User: A cysteine followed by a proline marks the spot where a loop enters a helix in my target, a UPF0033 domain-containing protein from Aliivibrio. I have a 79-residue minibinder for that site.

Target: METRTLDLSHYRCPMSLLLAKRTTQSLVQNEKLDIKVVDKTSLTDIIKYFEHNAFDIHVEHGESCSLLTVNKK

Starting binder: SNNIEMRRIKAGGRVFVVIFEEGKPEPTIFSVPEHGEEEESAARVLNFVVRVLKRAGFPLDDEDKRIVVASFKRAFNAQ

Reply: The structures here are computed, and every binding effect is a prediction drawn from them, with nothing measured. Each round is compared with the working design, the best so far.

User: Would the E5I variant bind the target more weakly than the starting design, or more strongly?

Reply: Probably neither; the two are predicted to be roughly equal. Glu5, in the binder's first strand, rests against target Arg12, which isoleucine only grazes. The starting design stays.

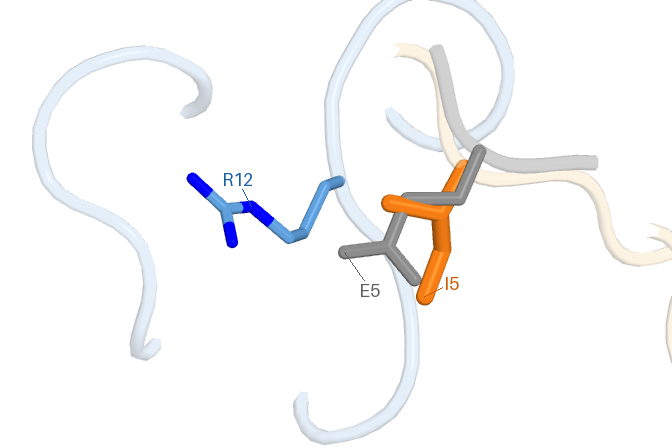
E5I beside target Arg12, with the old side chain gray, the new one orange and target residues blue. In every panel, a dashed line is a polar contact in that particular model; the text follows the consensus of the predictions, so the two can differ.

User: How would A43S change the interaction?

Reply: It likely wouldn't, by the prediction. Neither alanine nor serine at this spot in the binder's first helix keeps in touch with the target, so the added hydroxyl has no partner there. Ala43 stays.

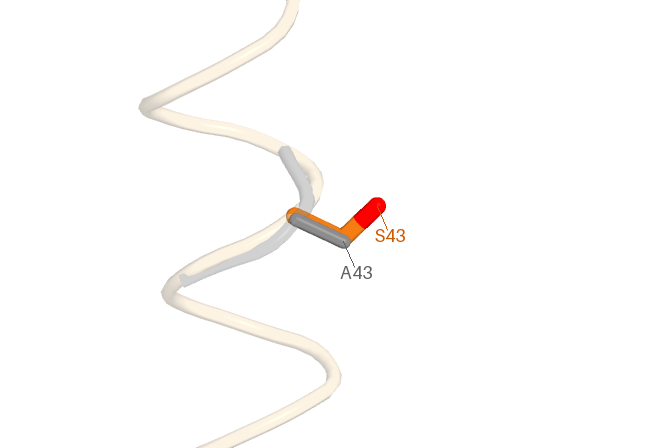
A43S, with no target residue near enough to draw.

User: Does D61N weaken or strengthen the binder's grip?

Reply: It weakens the predicted grip and is dropped. Asp61, in a binder loop, forms a salt bridge with target Lys21. Asparagine, similar in size but neutral, only brushes Lys21 and Arg22, and binder Glu63 no longer rests against target Tyr49. The charge seems to matter.

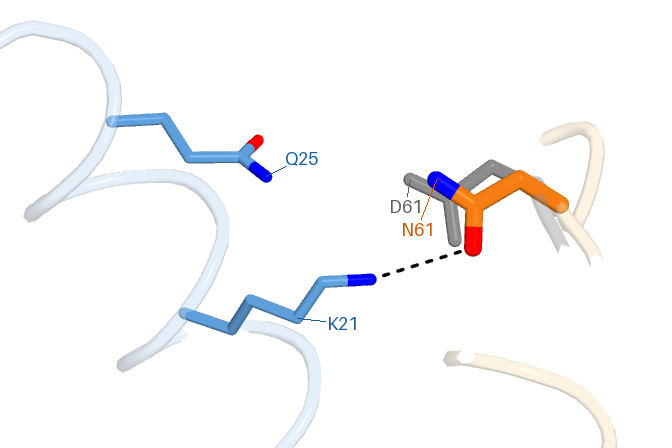
D61N with target Lys21 and Gln25.

User: Does M6L make a better or a worse binder?

Reply: A better one, in the model. Met6, in the first strand, has no lasting target contact, whereas leucine settles against target Pro14. That nonpolar fit apparently outweighs losing the contacts of binder Asn3 with target Tyr11 and binder Leu53 with target Met15. M6L joins the working design.

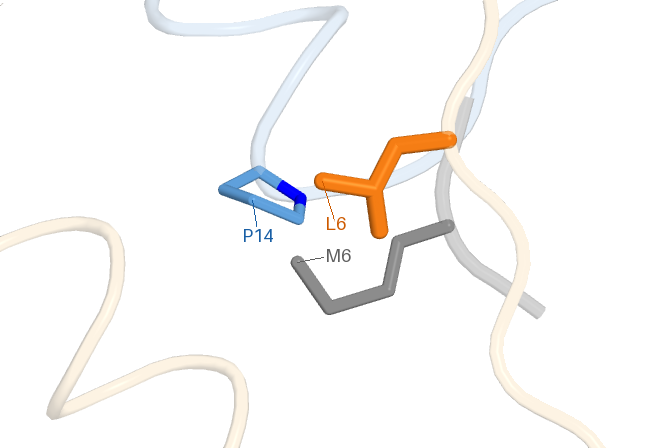
M6L near target Pro14, with the old binder laid onto the new pose.

User: Would V49I bind more weakly than this working design, or more strongly?

Reply: More weakly, the prediction says. Neither side chain at this first-helix position holds a target contact, and binder Asn3 even regains target Tyr11, so the contacts don't explain the decline. Val49 stays.

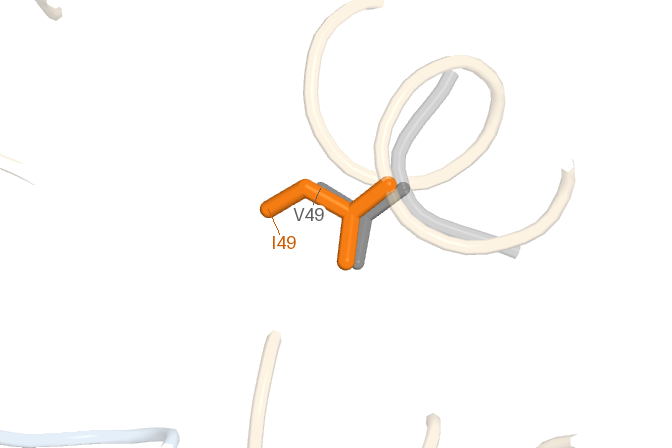
V49I, with no target residue within drawing range.

User: How would E5I change the interaction now that Leu6 is present?

Reply: It is expected to strengthen it. In this background, binder Glu5 merely skims target His10 and Tyr11, while isoleucine lies against Tyr11, whose ring suits a hydrophobic partner. M6L may have shifted the strand enough to give a previously neutral replacement something to touch. E5I is carried forward.

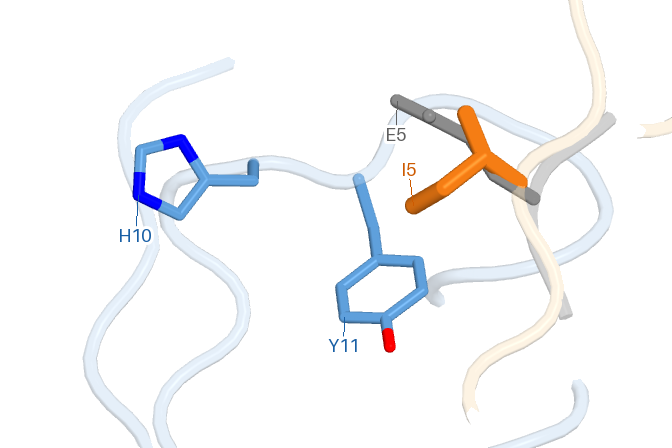
E5I with target His10 and Tyr11.

User: Does D64Y loosen or tighten the grip?

Reply: It loosens the modelled grip greatly. Asp64, in the binder's second helix, sits against target Leu18 and forms salt bridges with Lys21 and Arg22. With bulky, neutral tyrosine, the binder has no reliable placement, so new contacts can't be read. Asp64 stays.

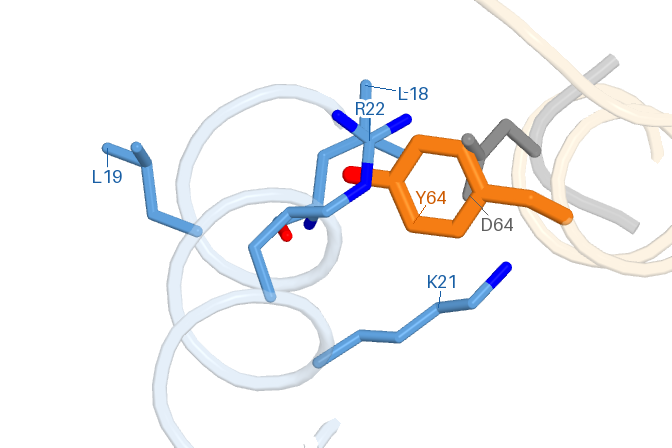
D64Y laid onto the earlier design's pose, with target Leu18, Leu19, Lys21 and Arg22.

User: Is the binder better or worse with E63K?

Reply: Far worse, as computed. Glu63, also in the second helix, lies against target Lys21 and Tyr49, making a salt bridge to the former and a hydrogen bond to the latter. Lysine keeps only a plain contact with Lys21, and probably turns attraction into repulsion. Glu63 stays.

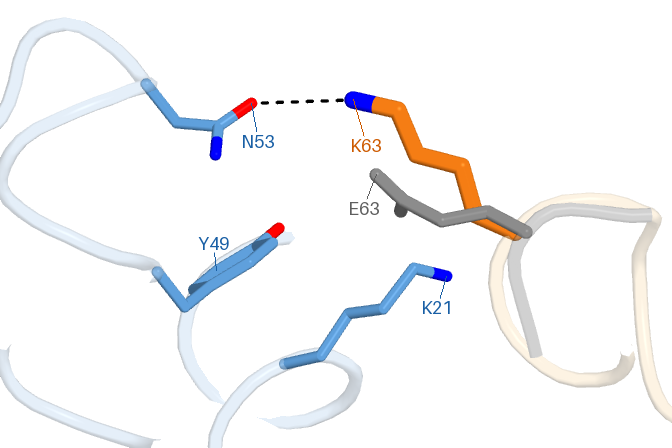
E63K with target Lys21, Tyr49 and Asn53.

User: Would D64R bind more weakly or more strongly?

Reply: Much more weakly, the model suggests, and it finds no dependable pose. Arginine would put a long, positive side chain where binder Asp64 pairs with target Lys21 and Arg22, which plausibly repel it. The replacement is set aside.

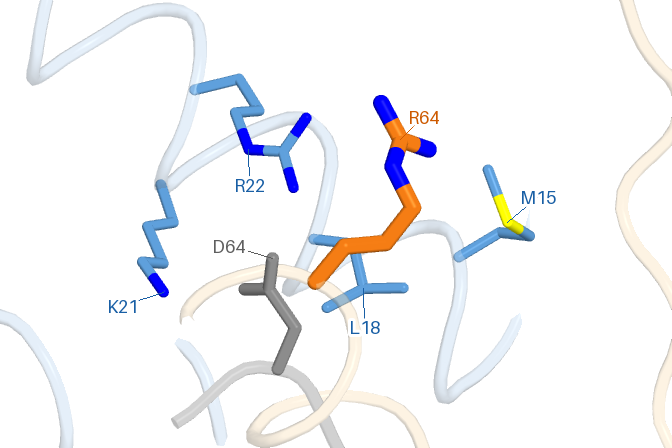
D64R laid onto the earlier design's pose, with target Met15, Leu18, Lys21 and Arg22.

User: What would F58A do to the interaction?

Reply: It would weaken it sharply, according to the prediction. From a binder loop, Phe58 covers target Met15, Leu18, Leu19 and Arg22. Alanine has just a backbone hydrogen bond to Arg22, and binder Asn3 loses a hydrogen bond to target Tyr11. A methyl group seems too small for this largely hydrophobic patch, so Phe58 stays.

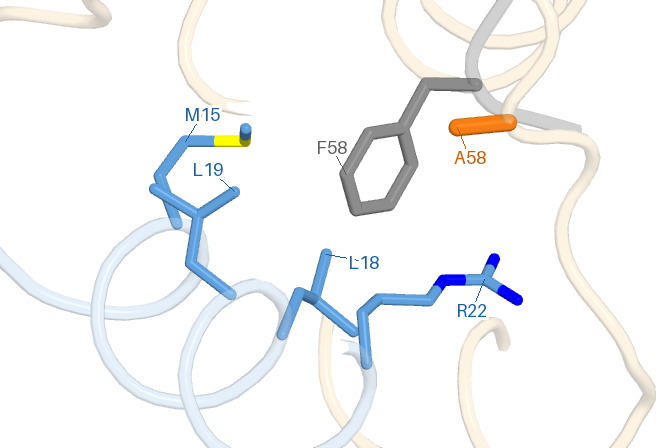
F58A with target Met15, Leu18, Leu19 and Arg22.

User: Does L60Y weaken or strengthen the hold on the target?

Reply: It greatly weakens the predicted hold. Binder Leu60, in the same loop, only lightly touches target Leu18 and Arg22, yet tyrosine leaves the binding pose uncertain. Those faint contacts explain little; the larger ring may disturb the loop. Leu60 stays.

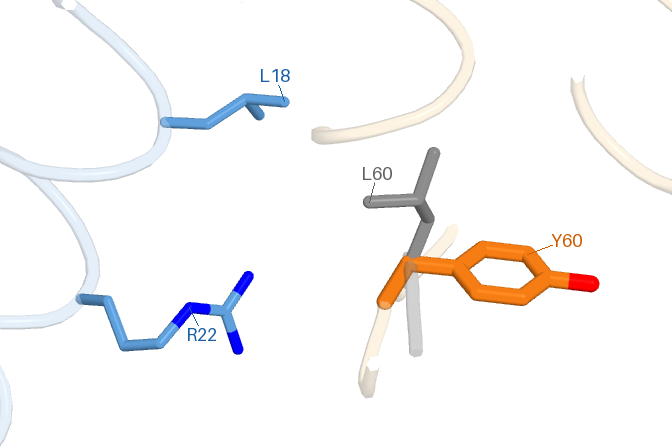
L60Y with target Leu18 and Arg22.

User: Does F58P give a better or a worse binder?

Reply: A far worse one is predicted, with no trustworthy pose. Like alanine, proline lacks the broad aromatic ring that spans target Met15, Leu18 and Leu19, and it may also constrain the loop. The working design keeps Phe58.

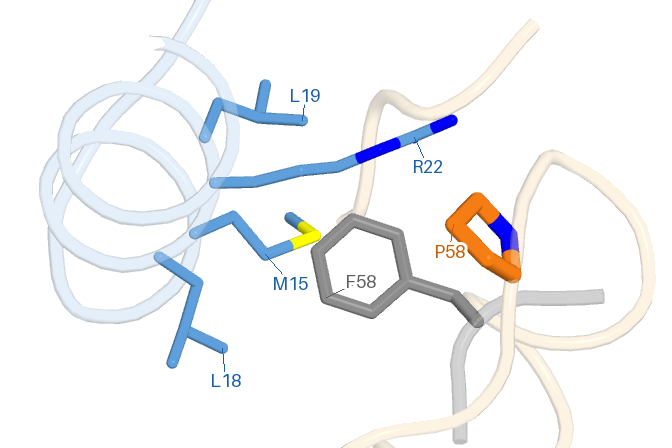
F58P with target Met15, Leu18, Leu19 and Arg22.

User: Would R8Y bind more weakly or more strongly?

Reply: More strongly, in the prediction. Arg8, in the binder's first strand, hydrogen-bonds to the backbone of target Cys13. Tyrosine instead leans on target Pro14, and binder Ser71 gains contact with Cys13. Aromatic rings pair well with proline, which may more than repay the lost bond. R8Y enters the working design.

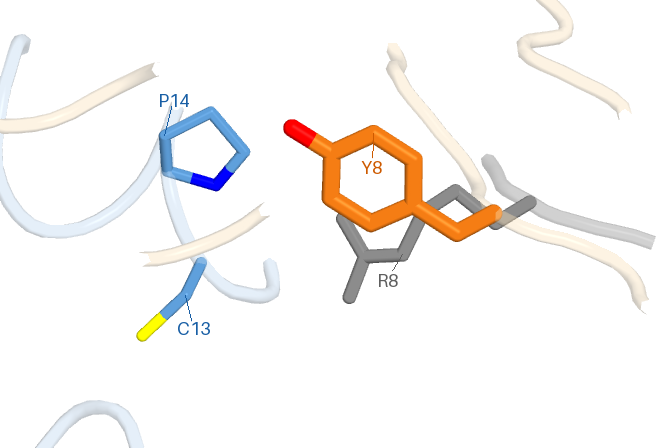
R8Y with target Cys13 and Pro14.

User: How would T28D affect the interaction?

Reply: No real change is expected. Position 28, in the binder's third strand, has no persistent target contact as threonine or aspartate, so the new charge finds no partner. Thr28 stays.

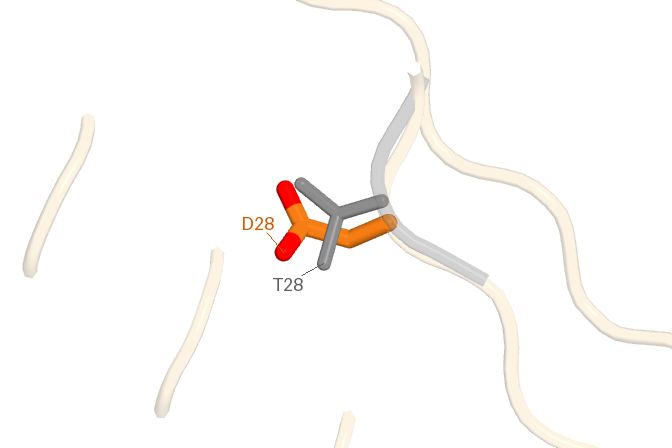
T28D, with no target residue close enough to show.

User: Does D64M weaken or strengthen the grip?

Reply: It weakens the computed grip severely and is dropped. Methionine touches target Leu18, Lys21 and Arg22 but cannot form salt bridges. Binder Asp61 gains a hydrogen bond to target Gln25, but the binder loses its hydrogen bonds from Pro59 to Arg22 and Glu63 to Tyr49, and Ser71 leaves Cys13. Tyrosine, arginine and methionine are all larger than aspartate and lack its negative charge, so both features may count.

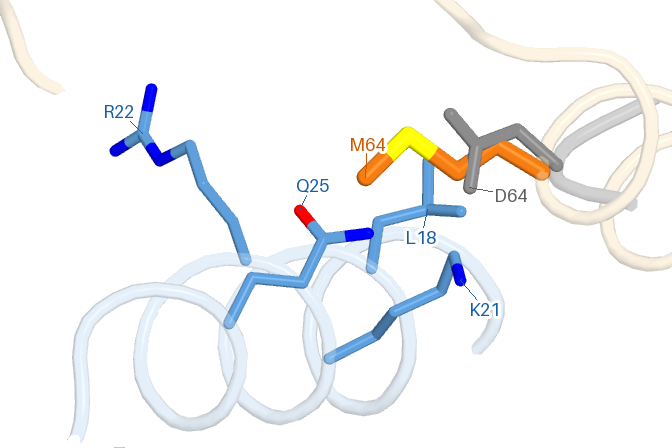
D64M with target Leu18, Lys21, Arg22 and Gln25.

User: Does R7H make the binder better or worse?

Reply: Neither; it stays comparable in the model. Arg7, in the first strand, lies against target Arg12 despite their like charges, and histidine scarcely reaches it. Easing the repulsion may offset losing the contact. Arg7 stays.

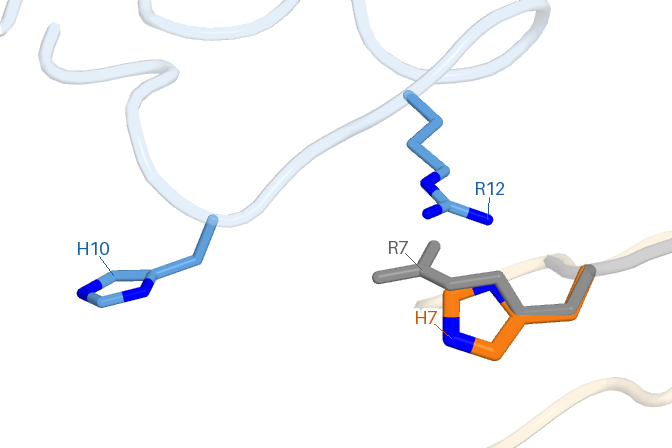
R7H with target His10 and Arg12.

User: Would D61E bind more weakly or more strongly?

Reply: Probably neither; they are predicted to be about equal. Glutamate preserves the salt bridge to target Lys21. Together with D61N, this suggests that charge matters more than length at this loop position. Asp61 stays.

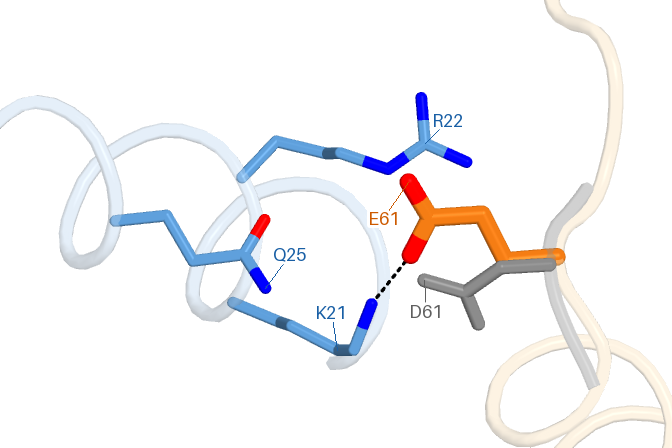
D61E with target Lys21, Arg22 and Gln25.

User: Which design is best overall, and what does this target want?

Reply: The best is E5I+M6L+R8Y, predicted to bind far better than the start, with a confidently modelled interface.

Final binder: SNNIILRYIKAGGRVFVVIFEEGKPEPTIFSVPEHGEEEESAARVLNFVVRVLKRAGFPLDDEDKRIVVASFKRAFNAQ

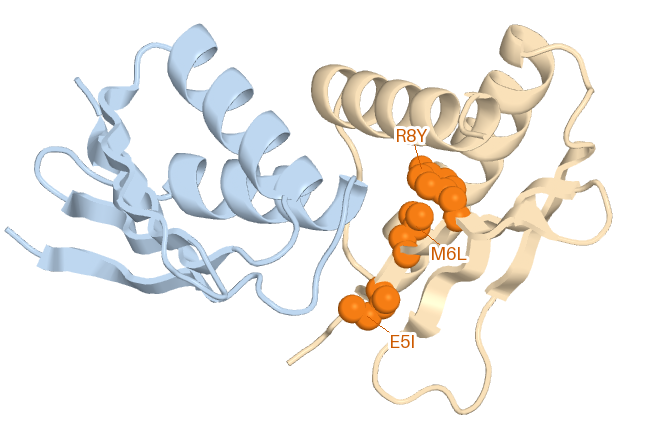
The final complex, with the target pale blue, the binder pale orange and the side chains that differ from the start as orange spheres.

The predictions favor acidic side chains facing the target's Lys21 and Arg22: Asp64, Glu63, which also bonds to target Tyr49, and either aspartate or glutamate at binder position 61. They favor a large hydrophobic ring, binder Phe58, over target Met15, Leu18 and Leu19. Along the first strand, they prefer hydrophobic or aromatic residues: Leu6 and Tyr8 against target Pro14 and, with Leu6 present, Ile5 against target Tyr11.

The binder's second helix also sets Ile67 against target Leu17 and Leu18, Val68 and Ser71 against Pro14, and Arg74 in a salt bridge with Asp45, though no round tests these.

The predictions argue against neutralizing or reversing the binder's acidic cluster, shrinking Phe58, or putting tyrosine at position 60. Replacements away from the interface bring no predicted gain, and even the modest V49I carries a cost.